# A nanobody against a tick PDZ domain

The target was a PDZ domain-containing protein from hard ticks (Ixodidae), possibly just one domain of it: MDGRMRVTVRRTKPVLGIAIEGGNNTSQQLPRIISIHDSGAASEAGGLQTGHVILEVQGVSTRRMSHGHVAKMIADAYYGSPGGVSLLVGQGPARPRRQSVMIVDD

The starting binder was a nanobody: QVQLQESGGGLVQAGGSLRLSCAASGITISGNMMAWYRQTPGKQRERIAIILSSGRIEYVDSVKGRFTISRDDAKNTMYLQMNSLIPEDTAVYYCNLLALPGGRLRFFWGRGTQVTVSS

Predicted starting complex, target first:
Amino acid sequence: MDGRMRVTVRRTKPVLGIAIEGGNNTSQQLPRIISIHDSGAASEAGGLQTGHVILEVQGVSTRRMSHGHVAKMIADAYYGSPGGVSLLVGQGPARPRRQSVMIVDD
Amino acid sequence: QVQLQESGGGLVQAGGSLRLSCAASGITISGNMMAWYRQTPGKQRERIAIILSSGRIEYVDSVKGRFTISRDDAKNTMYLQMNSLIPEDTAVYYCNLLALPGGRLRFFWGRGTQVTVSS
């Protein structure tokens, strides 16, 4: 089963509301969603789940992106245009949690 | 400690100009998203200008052509040049930074600077 889906989160709220871990510079080489905040646009849009691996941001593969690069690209897409951010997500293998990095509006 | 400090606000006649500054300490602004917001009493804070982490700049229509956002990475400072000011520009102006301290992506805000445009 493919398990991949494309989710677009438009800027309907002041915050996107996801936290991710991983990137090619970490032991979790593909970025993974570790939480989705109830008050954010991602929760409102639906389709994203904790545990999803982010395969593409704005149609660009995350395979060679560091954690900071992925986080900034997601943020630029969400906060920089009315079209929001487009994510291709899939299910990934279970992996030990190593380093937690969040994209939230504190 | 990450801190943002706005300055340059004040009282100005309609048609006049002001230059706002936002000095950052505790973090480097280069490569990070920064924005200017403004807020009038009783209304939600409105983003009016942004420099994305890619370097791309966007403005809302109401300030386009009159306001210019820029930054000086060597001084770790962002600016907002505001020309052709009108009374509707009266607001508290806030500096905003999105950065990755300790590997966590977080927003930081300044305390704001008042701009008052009189007719």

Residues are numbered sequentially along each chain, without an antibody scheme. All structures and binding effects here were computed, and only experiments could confirm them.

The nanobody sat mainly along one target helix. Its Met33, Leu98 and Phe107 gathered around target Tyr79, while Leu100 rested against target Gly68 and Ala71. In CDR2, Leu52 lay over target Asp76 and Gly80, and Ser53 and Ser54 hydrogen-bonded to that aspartate. Gly31 and Asn32 of CDR1 bonded to target Lys72, and framework Arg47 to the backbone of target Tyr79. Each step made swaps in the best binder so far, called the template.

1. As a variant of the starting design, Leu100 to Tyr was predicted to be a far weaker binder. The leucine had fitted against target Gly68 and Ala71. With the larger ring there, the nanobody could not be placed reliably, so the cause remained unclear.

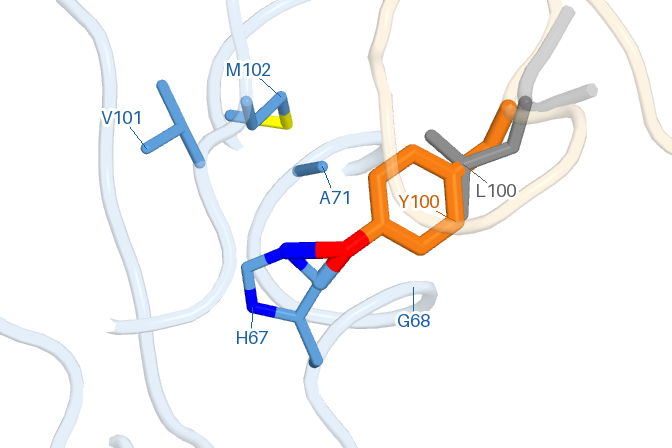
Leu100 to Tyr near target His67, Gly68 and Ala71, with the old side chain gray, the new one orange and target residues blue. Dashes in these pictures mark polar contacts in a single prediction; some don't hold up in repeat predictions, and the text doesn't count them.

2. With Leu52 to Asn, Arg104 to Val and Phe107 to Leu, predicted binding went down sharply. The original residues had met target Asp76 and Gly80, Met102, and Tyr79, respectively. No dependable complex emerged, and the blame could not be divided.

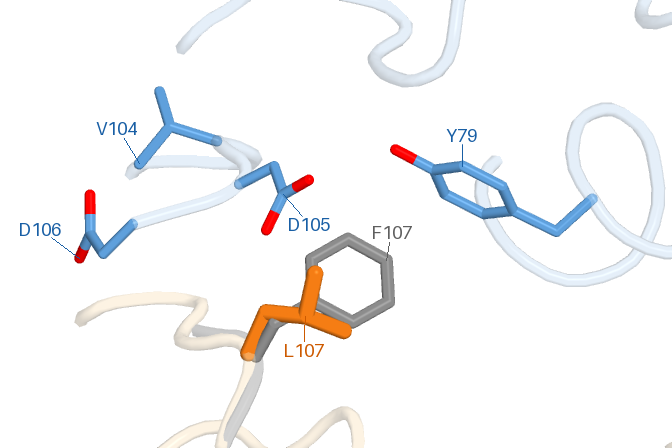
Phe107 to Leu, overlaid on the template's pose, near target Tyr79 and Val104.

3. The variant carrying Ser53 to Phe, Gly103 to Met and Leu105 to Trp performed far better in the prediction and became the template. Phe53 gave up the serine's side-chain hydrogen bond but kept the backbone bond to target Asp76, and spread over target Lys72, Ala75 and Asp76. Where their predecessors had only grazed the target, Met103 lay against its His67 and Gly68, and Trp105 against its Ala71, Ile74, Ala75 and Ile103. Burying more nonpolar surface probably outweighed the loss of the CDR1 bonds to target Lys72.

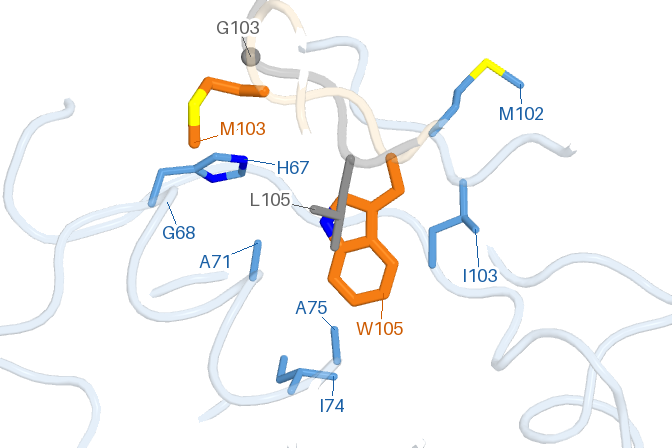
Leu105 to Trp and Gly103 to Met, with target His67, Gly68, Ala71, Ile74 and Ala75.

4. With Arg56 to Lys, Arg106 to Lys and Phe107 to Leu introduced, computed affinity held roughly steady, and the template was kept. Neither lysine made a lasting contact, so the salt bridge to target Asp106 disappeared, and Leu107 only brushed target Val15 and Tyr79. The pose shifted and binder Met103 reached target Glu21, perhaps offsetting those losses.

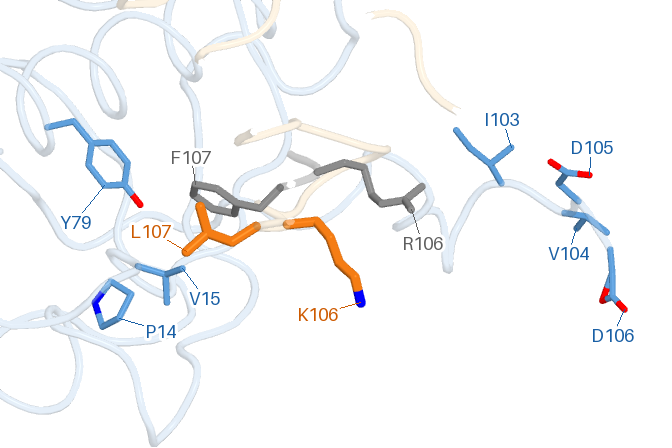
Phe107 to Leu and Arg106 to Lys, with target Val15, Tyr79 and Asp106.

5. In this binder, Phe53 to Lys greatly reduced predicted binding and left the pose uncertain. The ring had covered target Lys72, Ala75 and Asp76. A lysine might have paired with the aspartate, but it offered no flat face and would have brought positive charge near the target's own lysine.

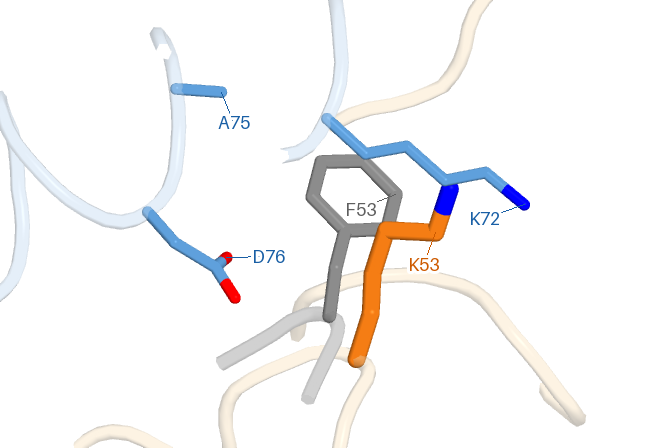
Phe53 to Lys, overlaid on the template's pose, beside target Lys72, Ala75 and Asp76.

6. Glu58 to Arg was favorable for predicted binding and joined the template. The glutamate had hardly reached target Gly80, whereas the arginine hydrogen-bonded to its backbone. Arginine is long and donates hydrogen bonds, which plausibly suited the free carbonyls at the end of a helix.

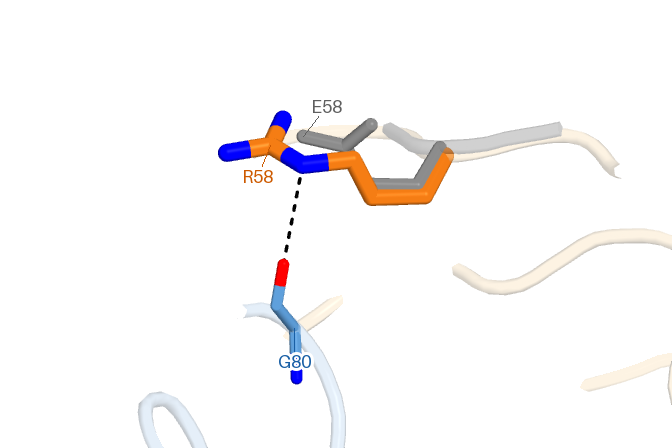
Glu58 to Arg beside target Gly80.

7. Phe53 to Leu gave a much weaker binder in the model. Leucine retained the contacts with target Lys72 and Asp76 but missed Ala75, and binder Leu100 lost touch with target Ala71. Hydrophobicity alone was apparently not enough.

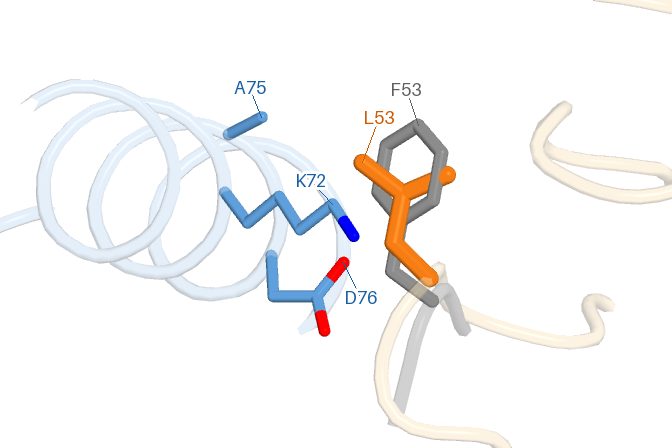
Phe53 to Leu against target Lys72, Ala75 and Asp76.

8. When Phe53 to Ser restored the original residue, predicted binding dropped steeply. Serine regained its side-chain bond to target Asp76 but left Ala75 uncovered, while binder Met33 and Leu100 lost their contacts with target Asp76 and Ala71, respectively. This reversal showed that Phe53 mattered in its own right, evidently more than the hydrogen bond.

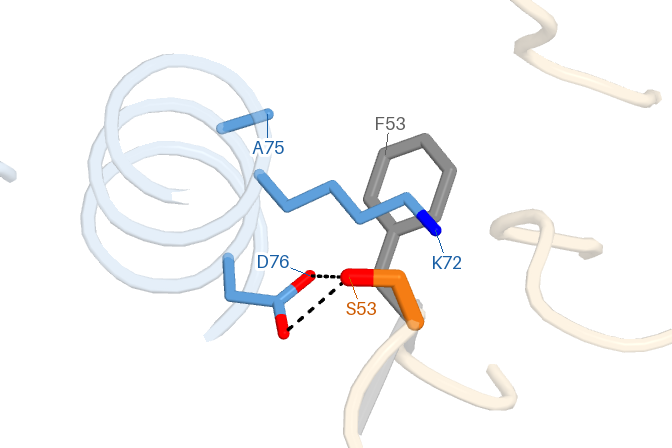
Phe53 to Ser with target Lys72, Ala75 and Asp76.

9. The Leu52 to Ile variant was predicted to perform far worse than the template. Leucine had spanned target Asp76, Tyr79 and Gly80; isoleucine reached only Asp76, and binder Ser54 lost its side-chain bond to that residue. Moving the branch closer to the backbone seemed to spoil a close fit.

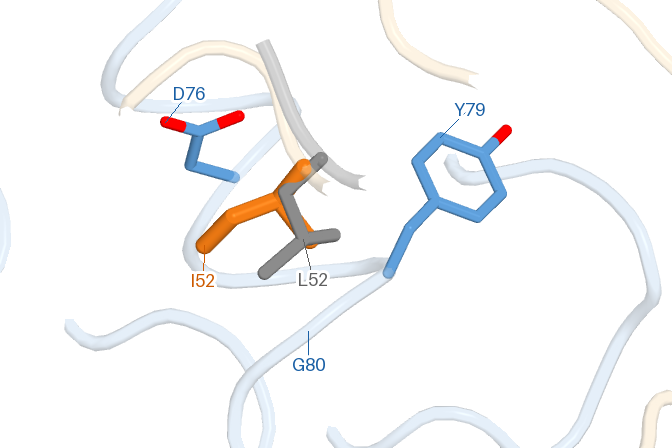
Leu52 to Ile near target Asp76, Tyr79 and Gly80.

10. With Ser54 to Lys, modelled affinity fell heavily, and no trustworthy pose remained. Serine had held target Asp76 through both backbone and hydroxyl. The long lysine presumably could not reproduce that short-range grip, despite its complementary charge.

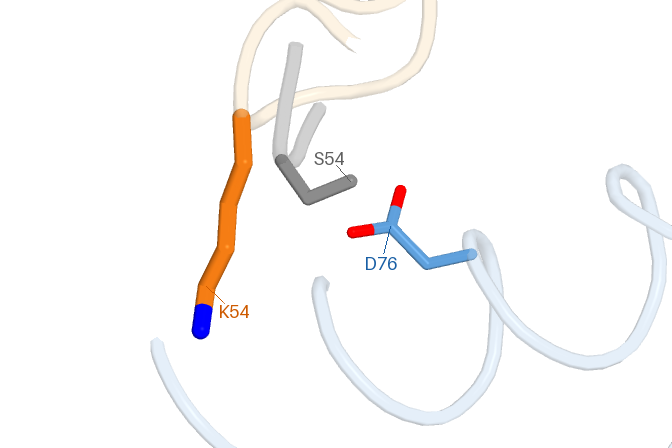
Ser54 to Lys beside target Asp76.

11. Leu52 to Asn, now on its own, severely reduced computed binding and left the complex poorly defined. Asparagine is about leucine's size but polar, suggesting that the patch formed by target Asp76, Tyr79 and Gly80 needed a nonpolar partner.

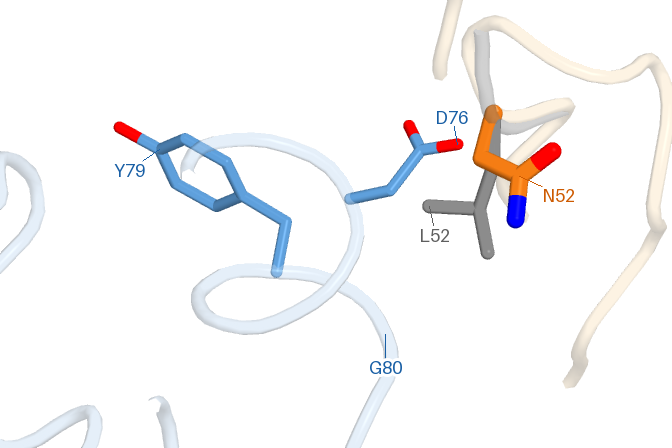
Leu52 to Asn, overlaid on the template's pose, near target Asp76, Tyr79 and Gly80.

12. Together, Gly31 to Glu, Leu98 to Trp and Phe107 to Tyr were strongly unfavorable for predicted binding. Glu31 formed no stable pair with nearby target Lys72. Trp98 added contact with target Ala75, but Tyr107 traded target Tyr79 for Asp105, and binder Leu100 left target Ala71. Crowding around Tyr79 was one possible explanation.

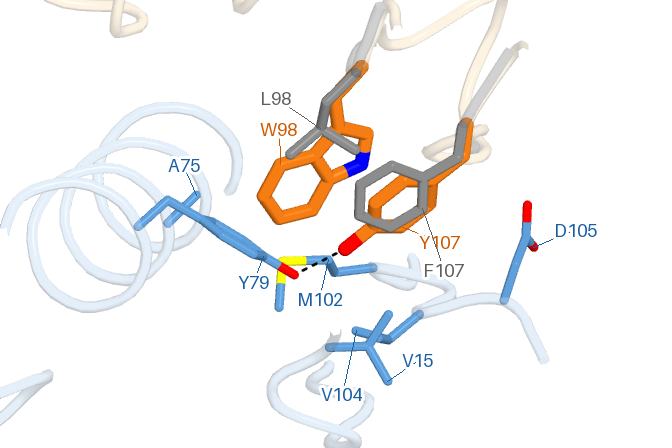
Phe107 to Tyr and Leu98 to Trp, with target Val15, Ala75, Tyr79 and Asp105.

13. Combining Met33 to His, Met103 to Ser and Arg104 to Leu made a far weaker predicted binder, with no settled placement. Met33 had lain across target Ala75, Asp76 and Tyr79, Met103 against target His67, and Arg104 had bonded to the backbone of target Asp106. Any of these could have been the costly one to replace.

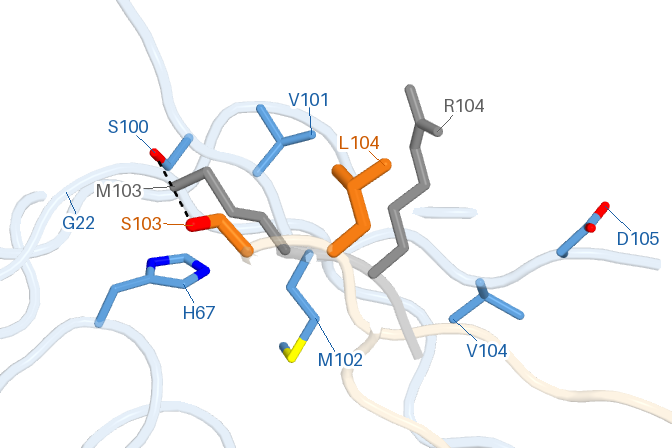
Met103 to Ser and Arg104 to Leu near target His67, Met102 and Val104.

14. With Leu52 to Arg, expected binding went far down, and the docking became unreliable. The neighboring target Asp76 did not rescue a long, charged side chain in the space leucine had filled against target Tyr79 and Gly80.

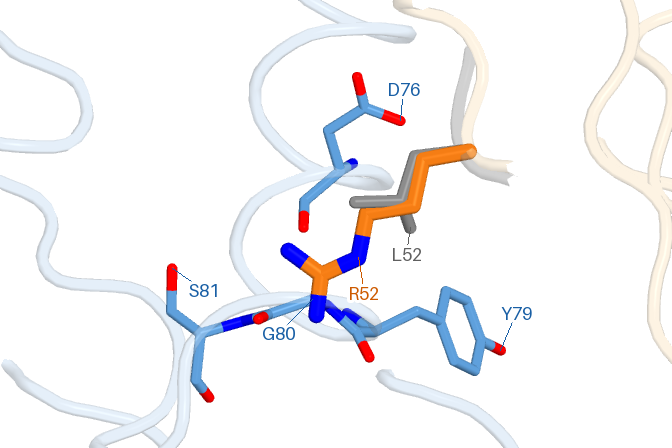
Leu52 to Arg, overlaid on the template's pose, near target Asp76, Tyr79 and Gly80.

15. The Gly31 to Trp variant performed worse than the template in the prediction. Both residues merely skimmed target Lys72, so the contacts did not explain the decline.

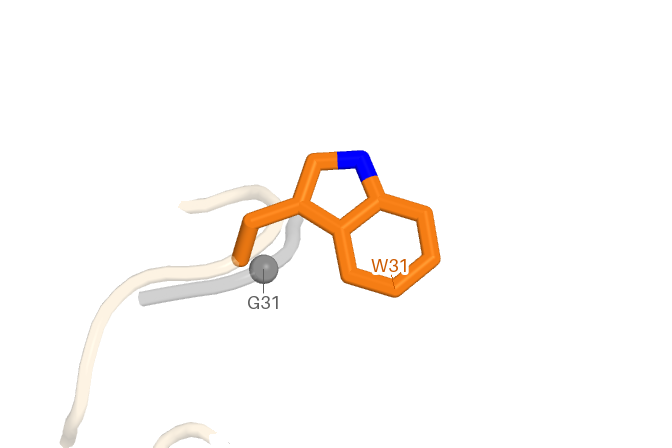
Gly31 to Trp, with no target residue close enough to be drawn.

16. With Leu100 to Tyr introduced into the current template, predicted affinity rose, and the swap was carried forward. Leucine had touched target Ala71 and Lys72; tyrosine kept Ala71, and both lay against and hydrogen-bonded to target His67. The same swap had fared very poorly in step 1, so its value apparently depended on the changes adopted since.

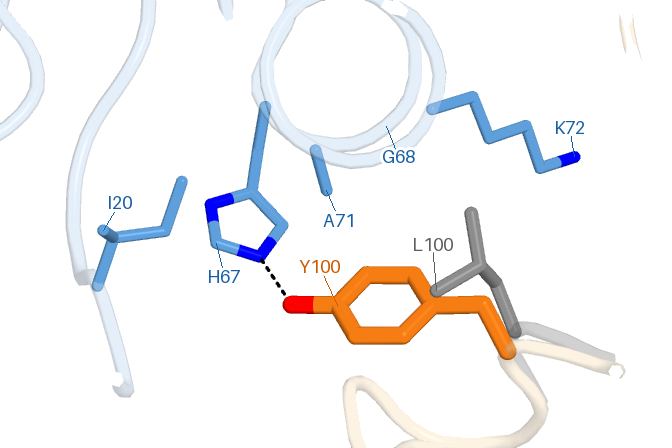
Leu100 to Tyr with target His67, Ala71 and Lys72.

17. Met33 to Lys, Phe53 to Ser and Tyr100 to Phe together cut predicted binding drastically, leaving no credible pose. They put a charge where methionine had met target Ala75 and Tyr79, removed the ring over that alanine, and deleted the hydroxyl available to target His67. Only the serine had been tested alone, and it might have sufficed to cause the drop.

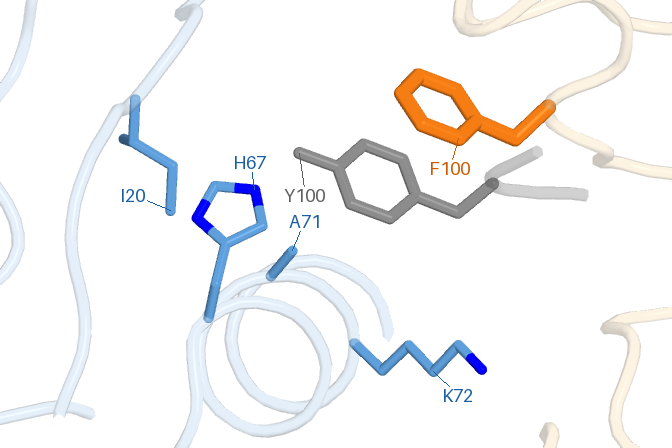
Tyr100 to Phe, overlaid on the template's pose, near target His67 and Ala71.

18. Leu52 to Tyr was highly unfavorable for modelled binding. Tyr52 and binder Arg47 gained hydrogen bonds to the backbone of target Gly80, but Arg58 lost its own. Position 52 also lost target Tyr79, binder Met33 lost target Ala75, and Ser54 lost its side-chain bond to target Asp76. The ring was probably too bulky for its neighbors.

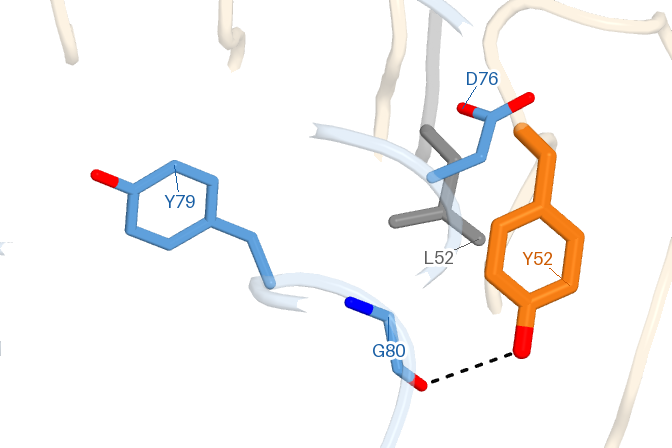
Leu52 to Tyr with target Asp76, Tyr79 and Gly80.

19. With Leu52 to Asp, Phe53 to Gln and Arg58 to His, the nanobody was predicted to be a much weaker binder and could not be positioned with confidence. Two nonpolar residues on the helix became polar, one bringing negative charge near target Asp76, and the arginine that reached target Gly80 was gone. Their separate effects were unresolved.

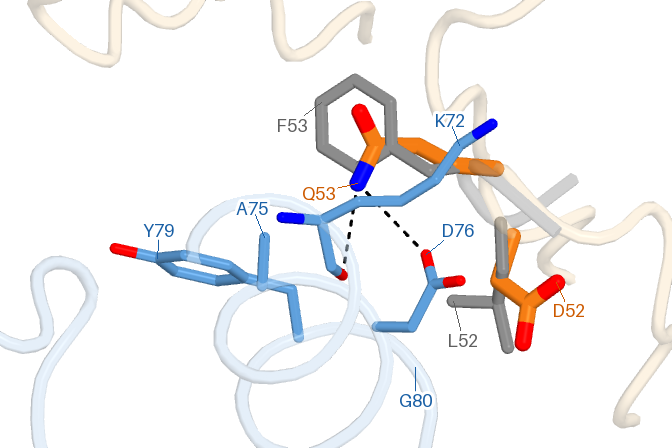
Phe53 to Gln and Leu52 to Asp, with target Lys72, Ala75, Asp76, Tyr79 and Gly80.

The best design came from step 16. It carried Phe53, Arg58, Tyr100, Met103 and Trp105, and was predicted to bind far better than the start, with a confidently modelled interface: QVQLQESGGGLVQAGGSLRLSCAASGITISGNMMAWYRQTPGKQRERIAIILFSGRIRYVDSVKGRFTISRDDAKNTMYLQMNSLIPEDTAVYYCNLLAYPGMRWRFFWGRGTQVTVSS

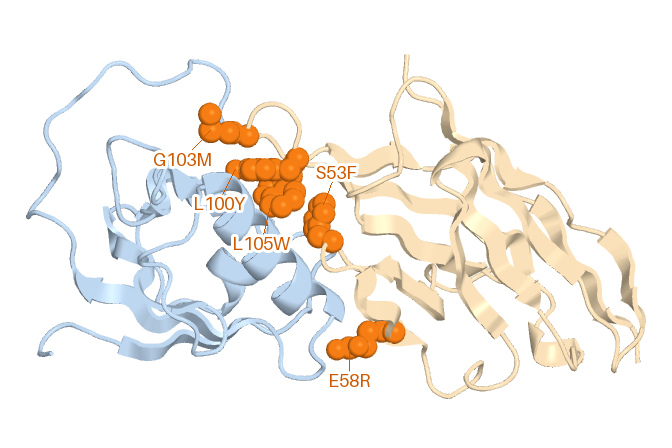
The final complex, with the target pale blue, the binder pale orange and side chains that differ from the start as orange spheres.

The predictions favored broad, closely fitted coverage of the target helix from His67 to Gly80. CDR2 was demanding: it needed leucine's nonpolar shape at 52, an aromatic phenylalanine at 53 reaching target Ala75, and the small serine at 54 bonding to target Asp76. Arginine at 58 suited the backbone of target Gly80, and tyrosine at 100 suited target His67 once the earlier swaps were in place. Binder Met103 and Trp105 covered target His67, Ala71 and Ala75, and Met33, Leu98 and Phe107 surrounded target Tyr79, though none of these five was tested singly. The predictions argued against placing positive charge at 52 to 54 merely because target Asp76 was near, trading fitted nonpolar contact for extra hydrogen bonds, or adding bulk at 31 or 52.